Researcher: The target is the inhibitor of vertebrate lysozyme from Gluconacetobacter, and this is its sequence, possibly one domain of it: MMPFVPGSIRRLPACVLIAALACLTMARAHAAGQPQTADLLLEAPYRQAYVAMQRFPDWIRRGRATSAPSSQVTMDGQTYIVGHLCQPHDCGNNQLDIVFAPGGRAAWGLLHTRTDESHPFLQSWLGAPDEKMQALLLRAYAAGNPESR
The binder is a 75-residue minibinder, and its starting sequence serves as the first parent sequence: MLELLGLWYNPDDGGFYFFIIKDDDGNRFIFGLREDDTLSSYDPNSDDIYAFRDPDNDEIYIVDDDGDLYVIDLP

Predicted starting complex, target first:
């Protein structure tokens, strides 16, 4: 259980009110598409499932993950959510596919990492996915990386 | 400008802060930050935006990819 920490973020030095007042050009509401993978983590069940499968991995400590839109897959009459995160500016070499169980009750991951394009990927399974989840994660990877096949 | 979307603390495994920020372009960034992740842990080859602790105060510092400095004041 990860308790919420009340905190506020503020910009330091140059307390310059950039004349960003013109920025109220109408933001169309949210994109009508899929929620971002990171937005799922705002909900406690999804966040807890994500952290449990990953056990606070070192690559998150040193950097941040770029979030991609999620998608839905129906398996055995239940809806799973497929998410994707990658290392900024190096998504081809460092990416994570995630499957969330309905309601965020659990999560499984497939991590692809390599030093560069001249090296083979190392694949790491997160959260001990069974054969069904492994197949789903491999399909998610292939869908986002069509040249991999 | 960065916006803090959520901040949580996990006491397991030595303790870490889990937080999500959003930039002006709508990009989301996920961090897990331990108490000993000080500025010396920064890796410019893997980070465009990074976060670190000052061990002498209750703050988290964030540098965005424009070099702007932000602070999260911890309770």
The structures are computed, and so is the direction of every binding change; no measurement confirms either.

Researcher: Predicted verdict on F to W at position 16, in the binder's second strand?

Modeller: Neutral, by prediction, so the parent sequence stays. F16 only grazes the target's V51 and F56. W16 settles against V51, but elsewhere the binder's Y17 lets go of V5 and D48 loses its hydrogen bond to H89. The larger aromatic ring probably gains about as much as the rest of the interface gives up.

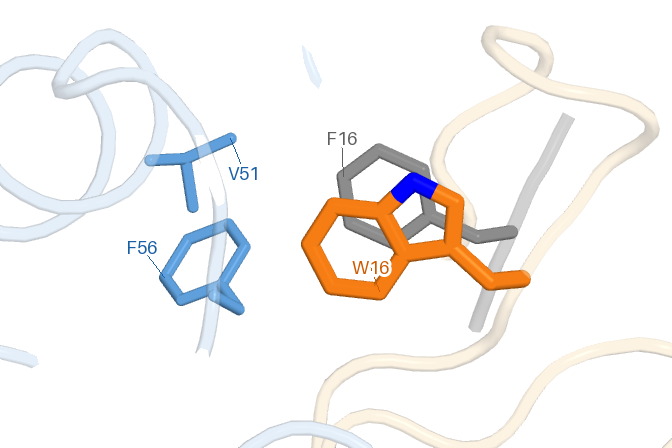
F to W at position 16, with the old side chain in gray, the new one in orange and the target's V51 and F56 in blue. The close-ups each come from a single predicted structure, whose polar contacts are dashed; only those that persist from model to model count as bonds in the text.

Researcher: Is binding predicted to be better after L to I at position 2 together with Y to H at position 70, or not?

Modeller: Not better; it is expected to be unchanged, and the parent sequence stays. I2, near the start of the chain, now rests on the target's I9. In the last strand, Y70 lies across I9, R10 and R11, while H70 keeps only R11. The whole pose also shifts, and L7 loses its contacts with V5, including a backbone hydrogen bond. The smaller, more polar histidine likely covers less of the target, but the two mutations can't be separated.

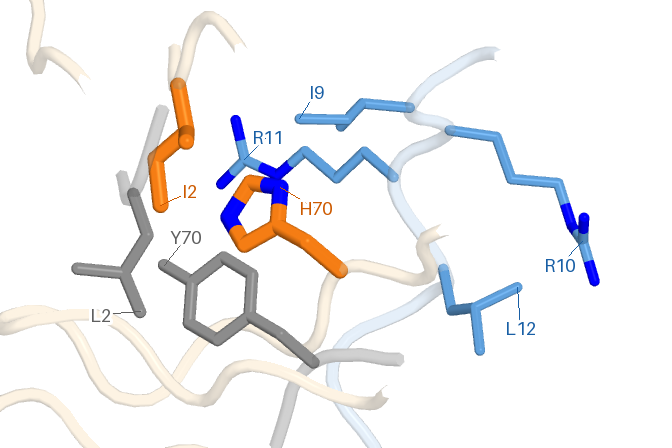
L to I at position 2 and Y to H at position 70, with the target's I9, R10, R11 and L12.

Researcher: Does R to M at position 28, in the third strand, strengthen the predicted binding of the binder to the target?

Modeller: No, binding is predicted to get weaker, and the mutation is dropped. R28 lies against the target's Q36 and A38 and forms a salt bridge with D39. With M28 the model can't place the complex reliably, so there are no new contacts to read. Methionine carries no charge to pair with D39, which is the likely reason.

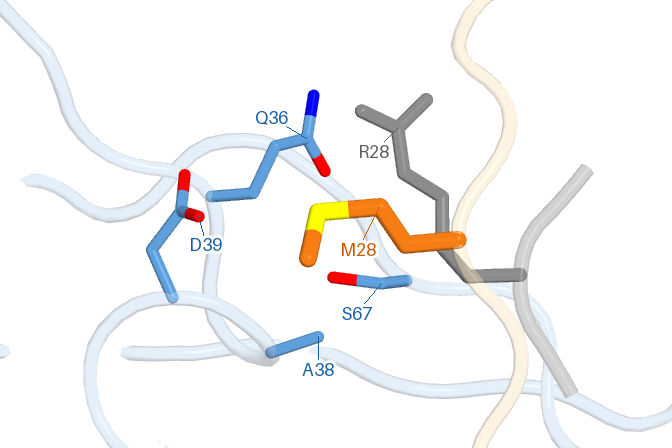
R to M at position 28, with the target's Q36, A38, D39 and S67.

Researcher: Could I trouble you to assess whether E to Q at position 3 plus F to M at position 29 makes this a better or a worse binder?

Modeller: A worse binder, by prediction; the parent sequence stays. E3, in the first strand, has no lasting contact with the target, and F29, in the third, only brushes A65. Neither replacement comes with a dependable pose. Such thin contacts don't explain the drop, and nothing here shows which mutation matters more.

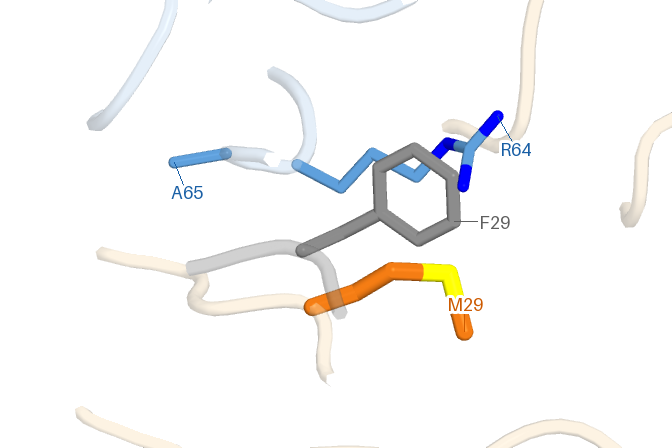
F to M at position 29, with the target's R64 and A65.

Researcher: Predicted verdict on D to L at position 48, in a loop?

Modeller: Detrimental, as modelled, so it isn't carried forward. D48 touches the target's H89 and hydrogen-bonds to it. The model finds no trustworthy placement for the L48 version. Leucine's side chain has neither a charge nor any hydrogen-bonding group, so it is probably a poor stand-in at this polar spot.

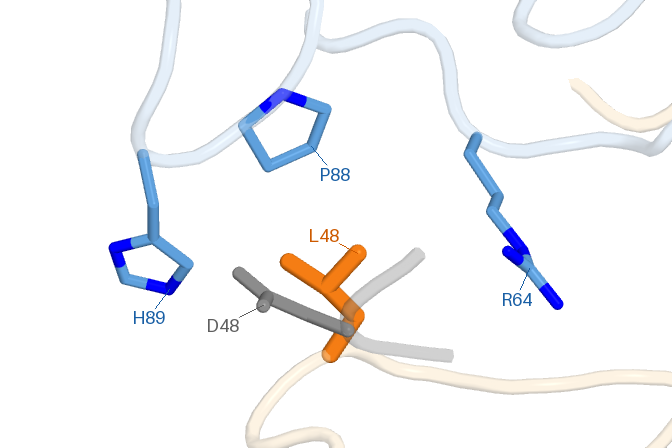
D to L at position 48, with the target's R64, P88 and H89.

Researcher: Is binding predicted to be better after E to D at position 3 and F to L at position 16, or not?

Modeller: Not. It's expected to be worse, and the parent sequence stays. E3 makes no steady contact to begin with, and aspartate keeps its negative charge. F16 sits lightly by the target's V51 and F56. The pose with both mutations is too uncertain to interpret. Leucine is smaller than phenylalanine and has no ring, which may cost some cover, though the pair can't be split.

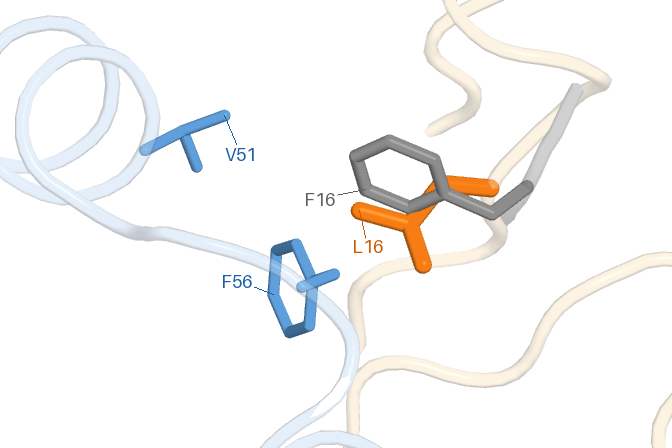
F to L at position 16, with the target's V51 and F56.

Researcher: Does combining D to A at position 13 with I to P at position 49, both in loops, strengthen predicted binding?

Modeller: No, binding is predicted to weaken, and both mutations are dropped. D13 passes close to the target's R55, and I49 just reaches R64. The modelled complex loses its definition with the pair in place. Alanine removes a negative charge near an arginine, and proline stiffens the backbone; either could contribute, but neither is tested alone.

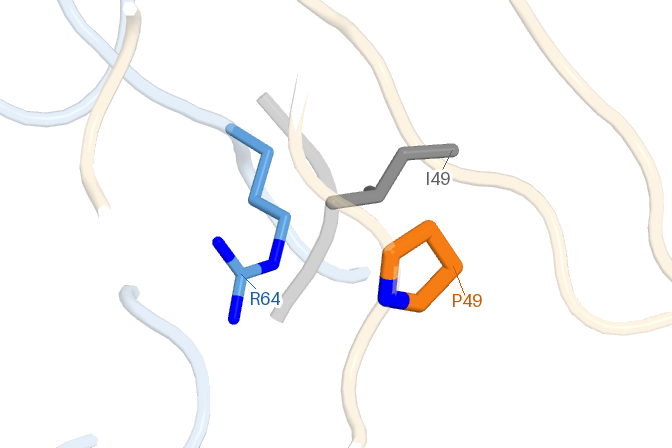
I to P at position 49, with the target's R64.

Researcher: Could I trouble you to assess whether Y to V at position 9, again with F to L at position 16, gives a better or a worse binder?

Modeller: A worse one, by prediction, and the parent sequence stays. Y9, in the first strand, holds the target's P3 through a backbone hydrogen bond, and F16 skims V51 and F56. No reliable pose emerges for the double mutant. Both replacements are smaller and lack a ring, so lost bulk is a plausible reason. F to L at 16 has now appeared in two weaker steps, but never by itself.

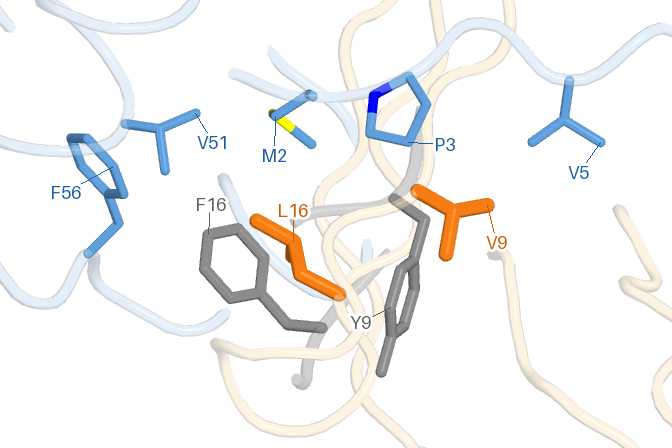
Y to V at position 9 and F to L at position 16, with the target's M2, P3, V5, V51 and F56.

Researcher: Predicted verdict on D to R at position 47, next door to D48?

Modeller: Neutral, by prediction; the parent sequence stays. D47 merely nears the target's R64, and R47 merely nears H89. Elsewhere, the binder's F18 picks up F56 while D48 loses its packing on H89. Even a reversed charge changes little, probably because this side chain has so little contact in either form.

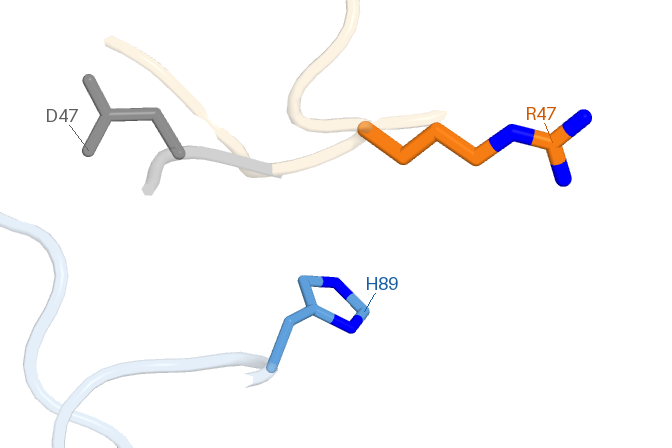
D to R at position 47, with the old binder laid onto the new pose and the target's H89 drawn.

Researcher: Is binding predicted to be better after L to I at position 7, R to G at position 28 and I to L at position 49, or not?

Modeller: Not. It's expected to be far worse, and all three are dropped. L7, in the first strand, packs against the target's V5 and shares a backbone hydrogen bond with it. R28 has its salt bridge with D39, and I49 barely meets R64. The triple mutant has no pose worth reading. Glycine strips away R28's charge and its whole side chain, a likely part of the loss, though the other two mutations may add to it.

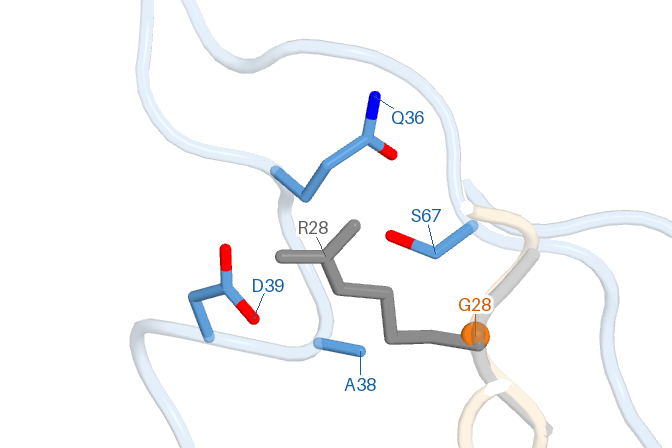
R to G at position 28, with the variant laid onto the earlier design's pose and the target's Q36, A38, D39 and S67 drawn.

Researcher: Does Y to I at position 17 with I to V at position 72 strengthen the predicted binding?

Modeller: No, it is predicted to get weaker, and the parent sequence stays. Y17, in the second strand, covers the target's V5, and I72, in the last strand, covers I9. The model can't settle on a pose once both change. Each new side chain is smaller than the old one, so the binder probably offers less surface to these two hydrophobic residues. The shares can't be assigned.

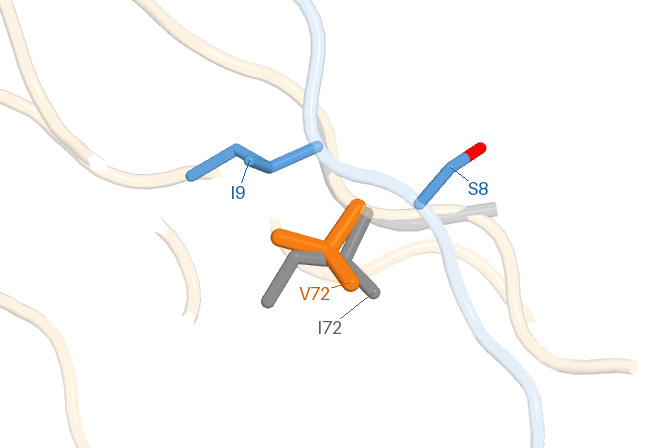
I to V at position 72, with the variant laid onto the earlier design's pose and the target's S8 and I9 drawn.

Researcher: Could I trouble you to assess whether L to F at position 7, G to M at position 32 and Y to W at position 70 together make a better or a worse binder?

Modeller: A better binder, by prediction, and all three become part of the parent sequence. The contacts are mixed. M32, in the third strand, now packs on the target's F56 and R61 and gains a backbone hydrogen bond with R61, where G32 had only light touches. F16 also settles on V51. Yet F7 loses V5, W70 has no steady contact, W8 leaves M2 and P3, and Y9 loses its backbone bond to P3. The long hydrophobic side chain at 32 may be what helps, but no single mutation is isolated.

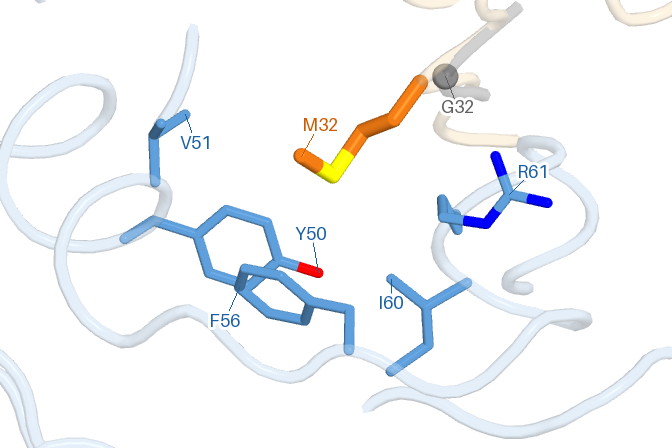
G to M at position 32, with the target's Y50, V51, F56, I60 and R61.

Researcher: Predicted verdict on F to M at position 7 and F to L at position 18, starting from that new parent sequence?

Modeller: Beneficial, as modelled, and both are carried forward. M7 regains the packing and the backbone hydrogen bond with the target's V5. W8 returns to M2 and P3, and Y9 recovers its backbone bond to P3. In the second strand, F18 covered L41, R47, Y50 and V51, whereas L18 covers M2, R47 and Y50. Methionine is slimmer than phenylalanine, which may let the first strand sit back against the target. The two mutations still share the credit.

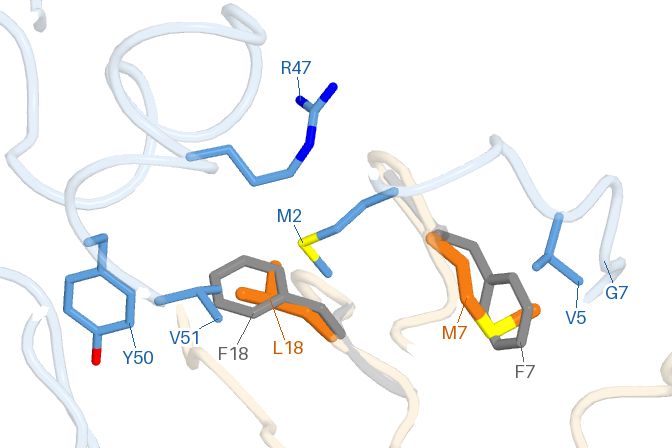
F to M at position 7 and F to L at position 18, with the old binder laid onto the new pose and the target's M2, V5, G7, R47, Y50 and V51 drawn.

Researcher: Is binding predicted to be better after M to Y at position 32, L to F at position 69 and P to L at position 75, or not?

Modeller: Not. It's expected to be far worse, and the parent sequence stays. Y32 keeps the target's F56, I60 and R61 but loses Y50 and the backbone hydrogen bond with R61. F69, in the last strand, holds L12 just as L69 did. At the chain's end, P75 packs on V5 and P6, while L75 only grazes G7. L4 and I72 also drop G7. A rigid ring may fit less well at 32 than flexible methionine, but three mutations are mixed here.

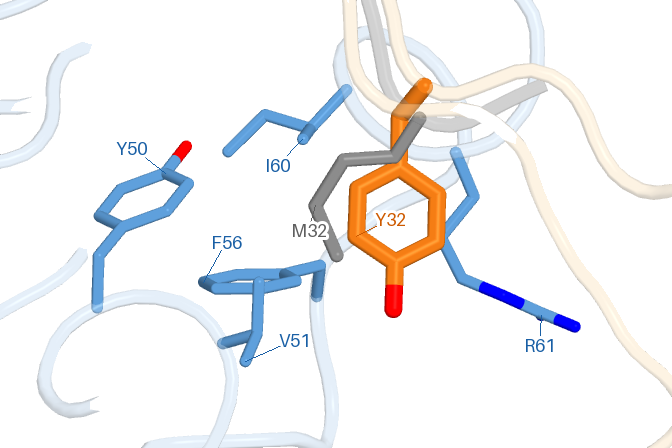
M to Y at position 32, with the target's Y50, V51, F56, I60 and R61.

Researcher: Does N to Y at position 10 along with I to F at position 20 strengthen the predicted binding?

Modeller: No, binding is predicted to become much weaker, and neither is kept. N10, in the first strand, rests on the target's M2. I20, in the second, nestles against A38, L41 and L42. With both changed, the docking can't be trusted. Both new side chains are bulkier aromatics, so crowding is a reasonable suspicion, with no way to say at which position.

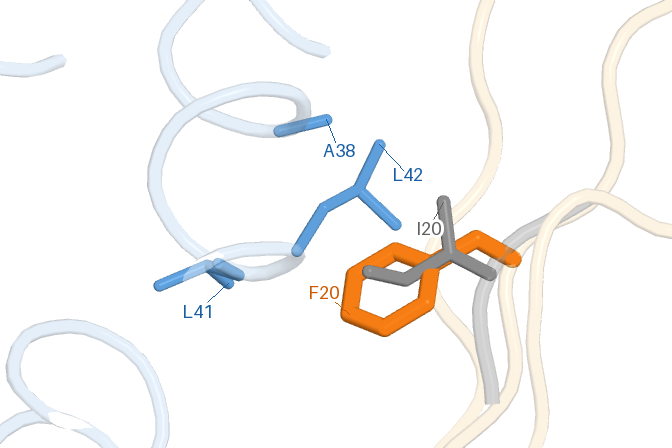
I to F at position 20, with the target's A38, L41 and L42.

Researcher: Could I trouble you to assess whether M to F at position 32, on its own, gives a better or a worse binder?

Modeller: A far worse binder, by prediction, so M32 stays. F32 still packs on the target's F56 and R61 but gives up Y50, I60 and the backbone hydrogen bond with R61. F16 gains M2, and I72 loses G7. Here the mutation stands alone, so the drop belongs to it: phenylalanine is hydrophobic too, which suggests that methionine's flexibility matters.

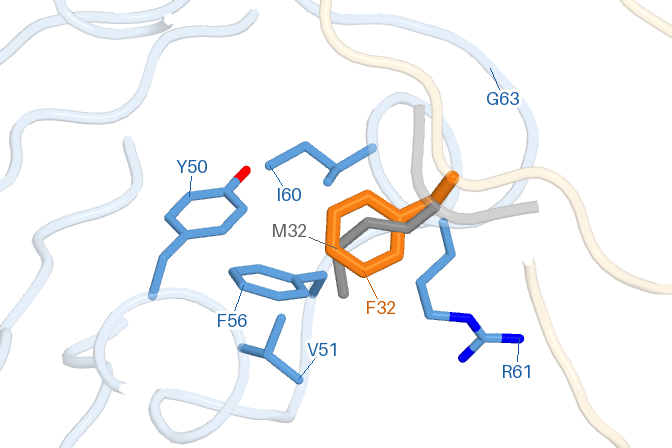
M to F at position 32, with the target's Y50, V51, F56, I60, R61 and G63.

Researcher: Predicted verdict on Y to Q at position 9 and A to E at position 51?

Modeller: Strongly detrimental, as modelled; the parent sequence stays. Q9 keeps the backbone hydrogen bond with the target's P3. E51, in the fourth strand, lies close to R62 and G63, hardly more engaged than A51 was. The visible losses are elsewhere: S41 no longer hydrogen-bonds to R62, and I72 leaves G7. Those changes look too small to explain so large a drop.

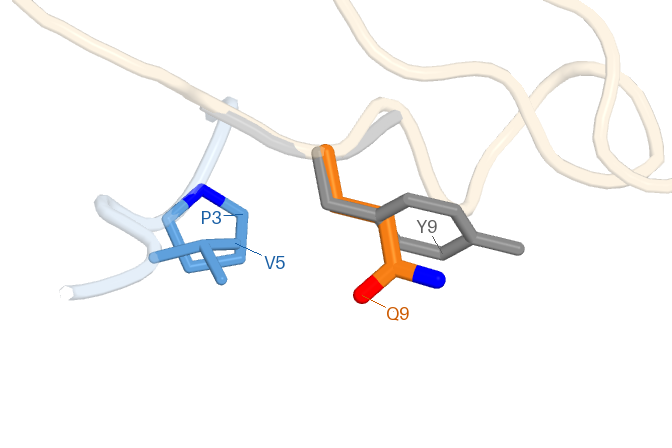
Y to Q at position 9, with the target's P3 and V5.

Researcher: Is binding predicted to be better after D to E at position 48, or not?

Modeller: Better, yes, by prediction, and E48 joins the parent sequence. The contacts don't explain it. In the current parent, D48 packs on the target's R64, forms a salt bridge with it and hydrogen-bonds to Q87. E48 only comes near H89. What survives is the negative charge, which leucine lacked at this position.

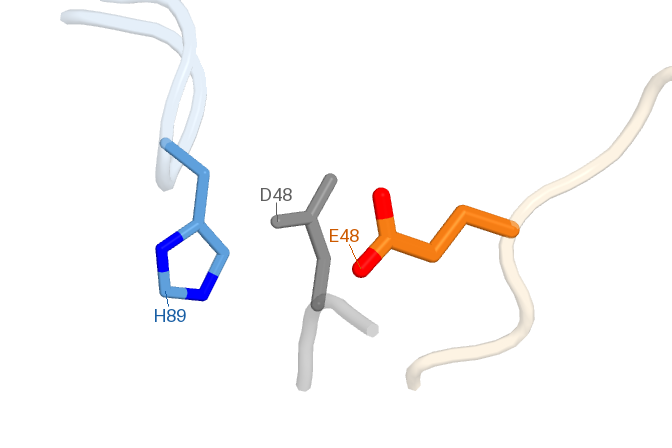
D to E at position 48, with the old binder laid onto the new pose and the target's H89 drawn.

Researcher: Does M to L at position 7, which restores the starting residue, strengthen the predicted binding?

Modeller: No, binding is predicted to get much weaker, and M7 stays. L7 keeps both the packing and the backbone hydrogen bond with the target's V5. E48 even gains a salt bridge with R64. Against that, L4 loses G7, W8 loses P3 and F29 loses R64. Leucine is branched and shorter than methionine, so it may seat the neighbouring residues less well, but the contacts only hint at that.

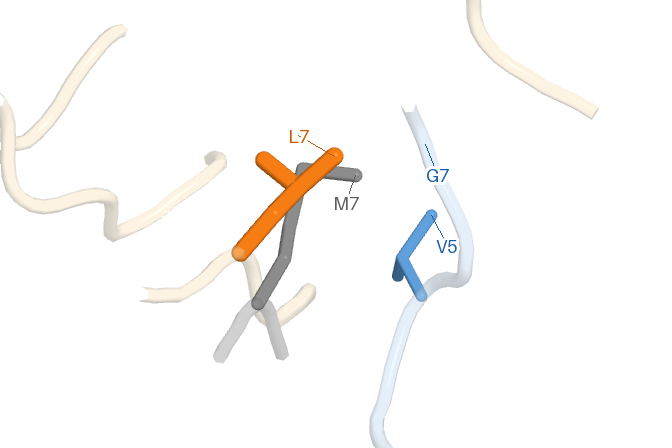
M to L at position 7, with the target's V5 and G7.

Researcher: Which design stands as the overall best, and how does it compare with the start?

Modeller: It is the parent sequence that carries E48, with M7 intact. It is predicted to bind far better than the starting design, from which it differs by M7, L18, M32, E48 and W70.
The final sequence: MLELLGMWYNPDDGGFYLFIIKDDDGNRFIFMLREDDTLSSYDPNSDEIYAFRDPDNDEIYIVDDDGDLWVIDLP

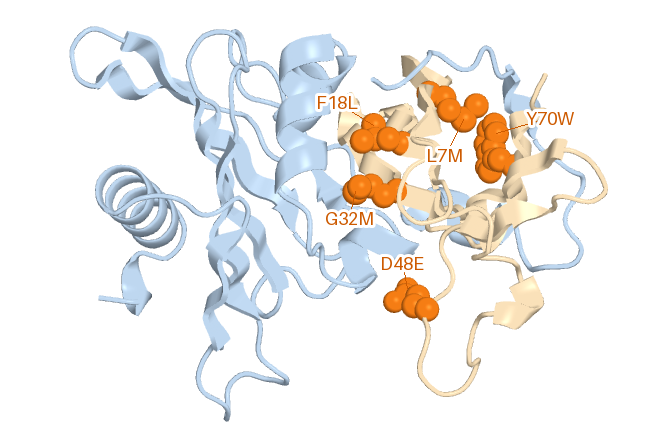
The whole final complex, with the target in pale blue, the binder in pale orange and the side chains that differ from the start as orange spheres.

Researcher: So what does this target want from a binder?

Modeller: The predictions favor two edge strands that run along the target's first residues. In the final model, M7 and Y9 make backbone hydrogen bonds to V5 and P3, and L69, V71 and D73 make them to L12, R10 and S8. Around them, W8 covers M2, P3, F4, L42 and R47, while I20 and I30 fill the hydrophobic patch at A38 and L41.

Charge should be matched. R28 faces the target's D39, and both steps that remove it are predicted to be worse, one of them with no other mutation. The target's many arginines call for acids: E59 and D73 pair with R10, D68 with R11, D37 and D47 with R62, and D65 with R64. D47 tolerates a switch to arginine in the starting design, so not every acid is essential. At 48, the predictions favor glutamate over aspartate and disfavor leucine, though the contacts don't say why.

Shape matters as well. At 32, methionine is favored; phenylalanine alone is much worse, and tyrosine is too within a triple change. At 7, methionine is favored over leucine in the later design, while isoleucine appears only in a poor combination. Position 16 accepts tryptophan, but leucine there comes only with weaker pairs. L18 and W70 arrive in favorable combinations, so their own shares remain open. W70 does cover I9, R10 and R11 in the final model.

What to avoid, then, is losing the charge at 28 or 48, or putting a rigid ring at 32. More tentatively, also avoid shrinking Y17 and I72 together, or enlarging N10 and I20 together. And a contact kept is no guarantee: Q9 and L7 both hold their backbone bonds in steps predicted to be far worse.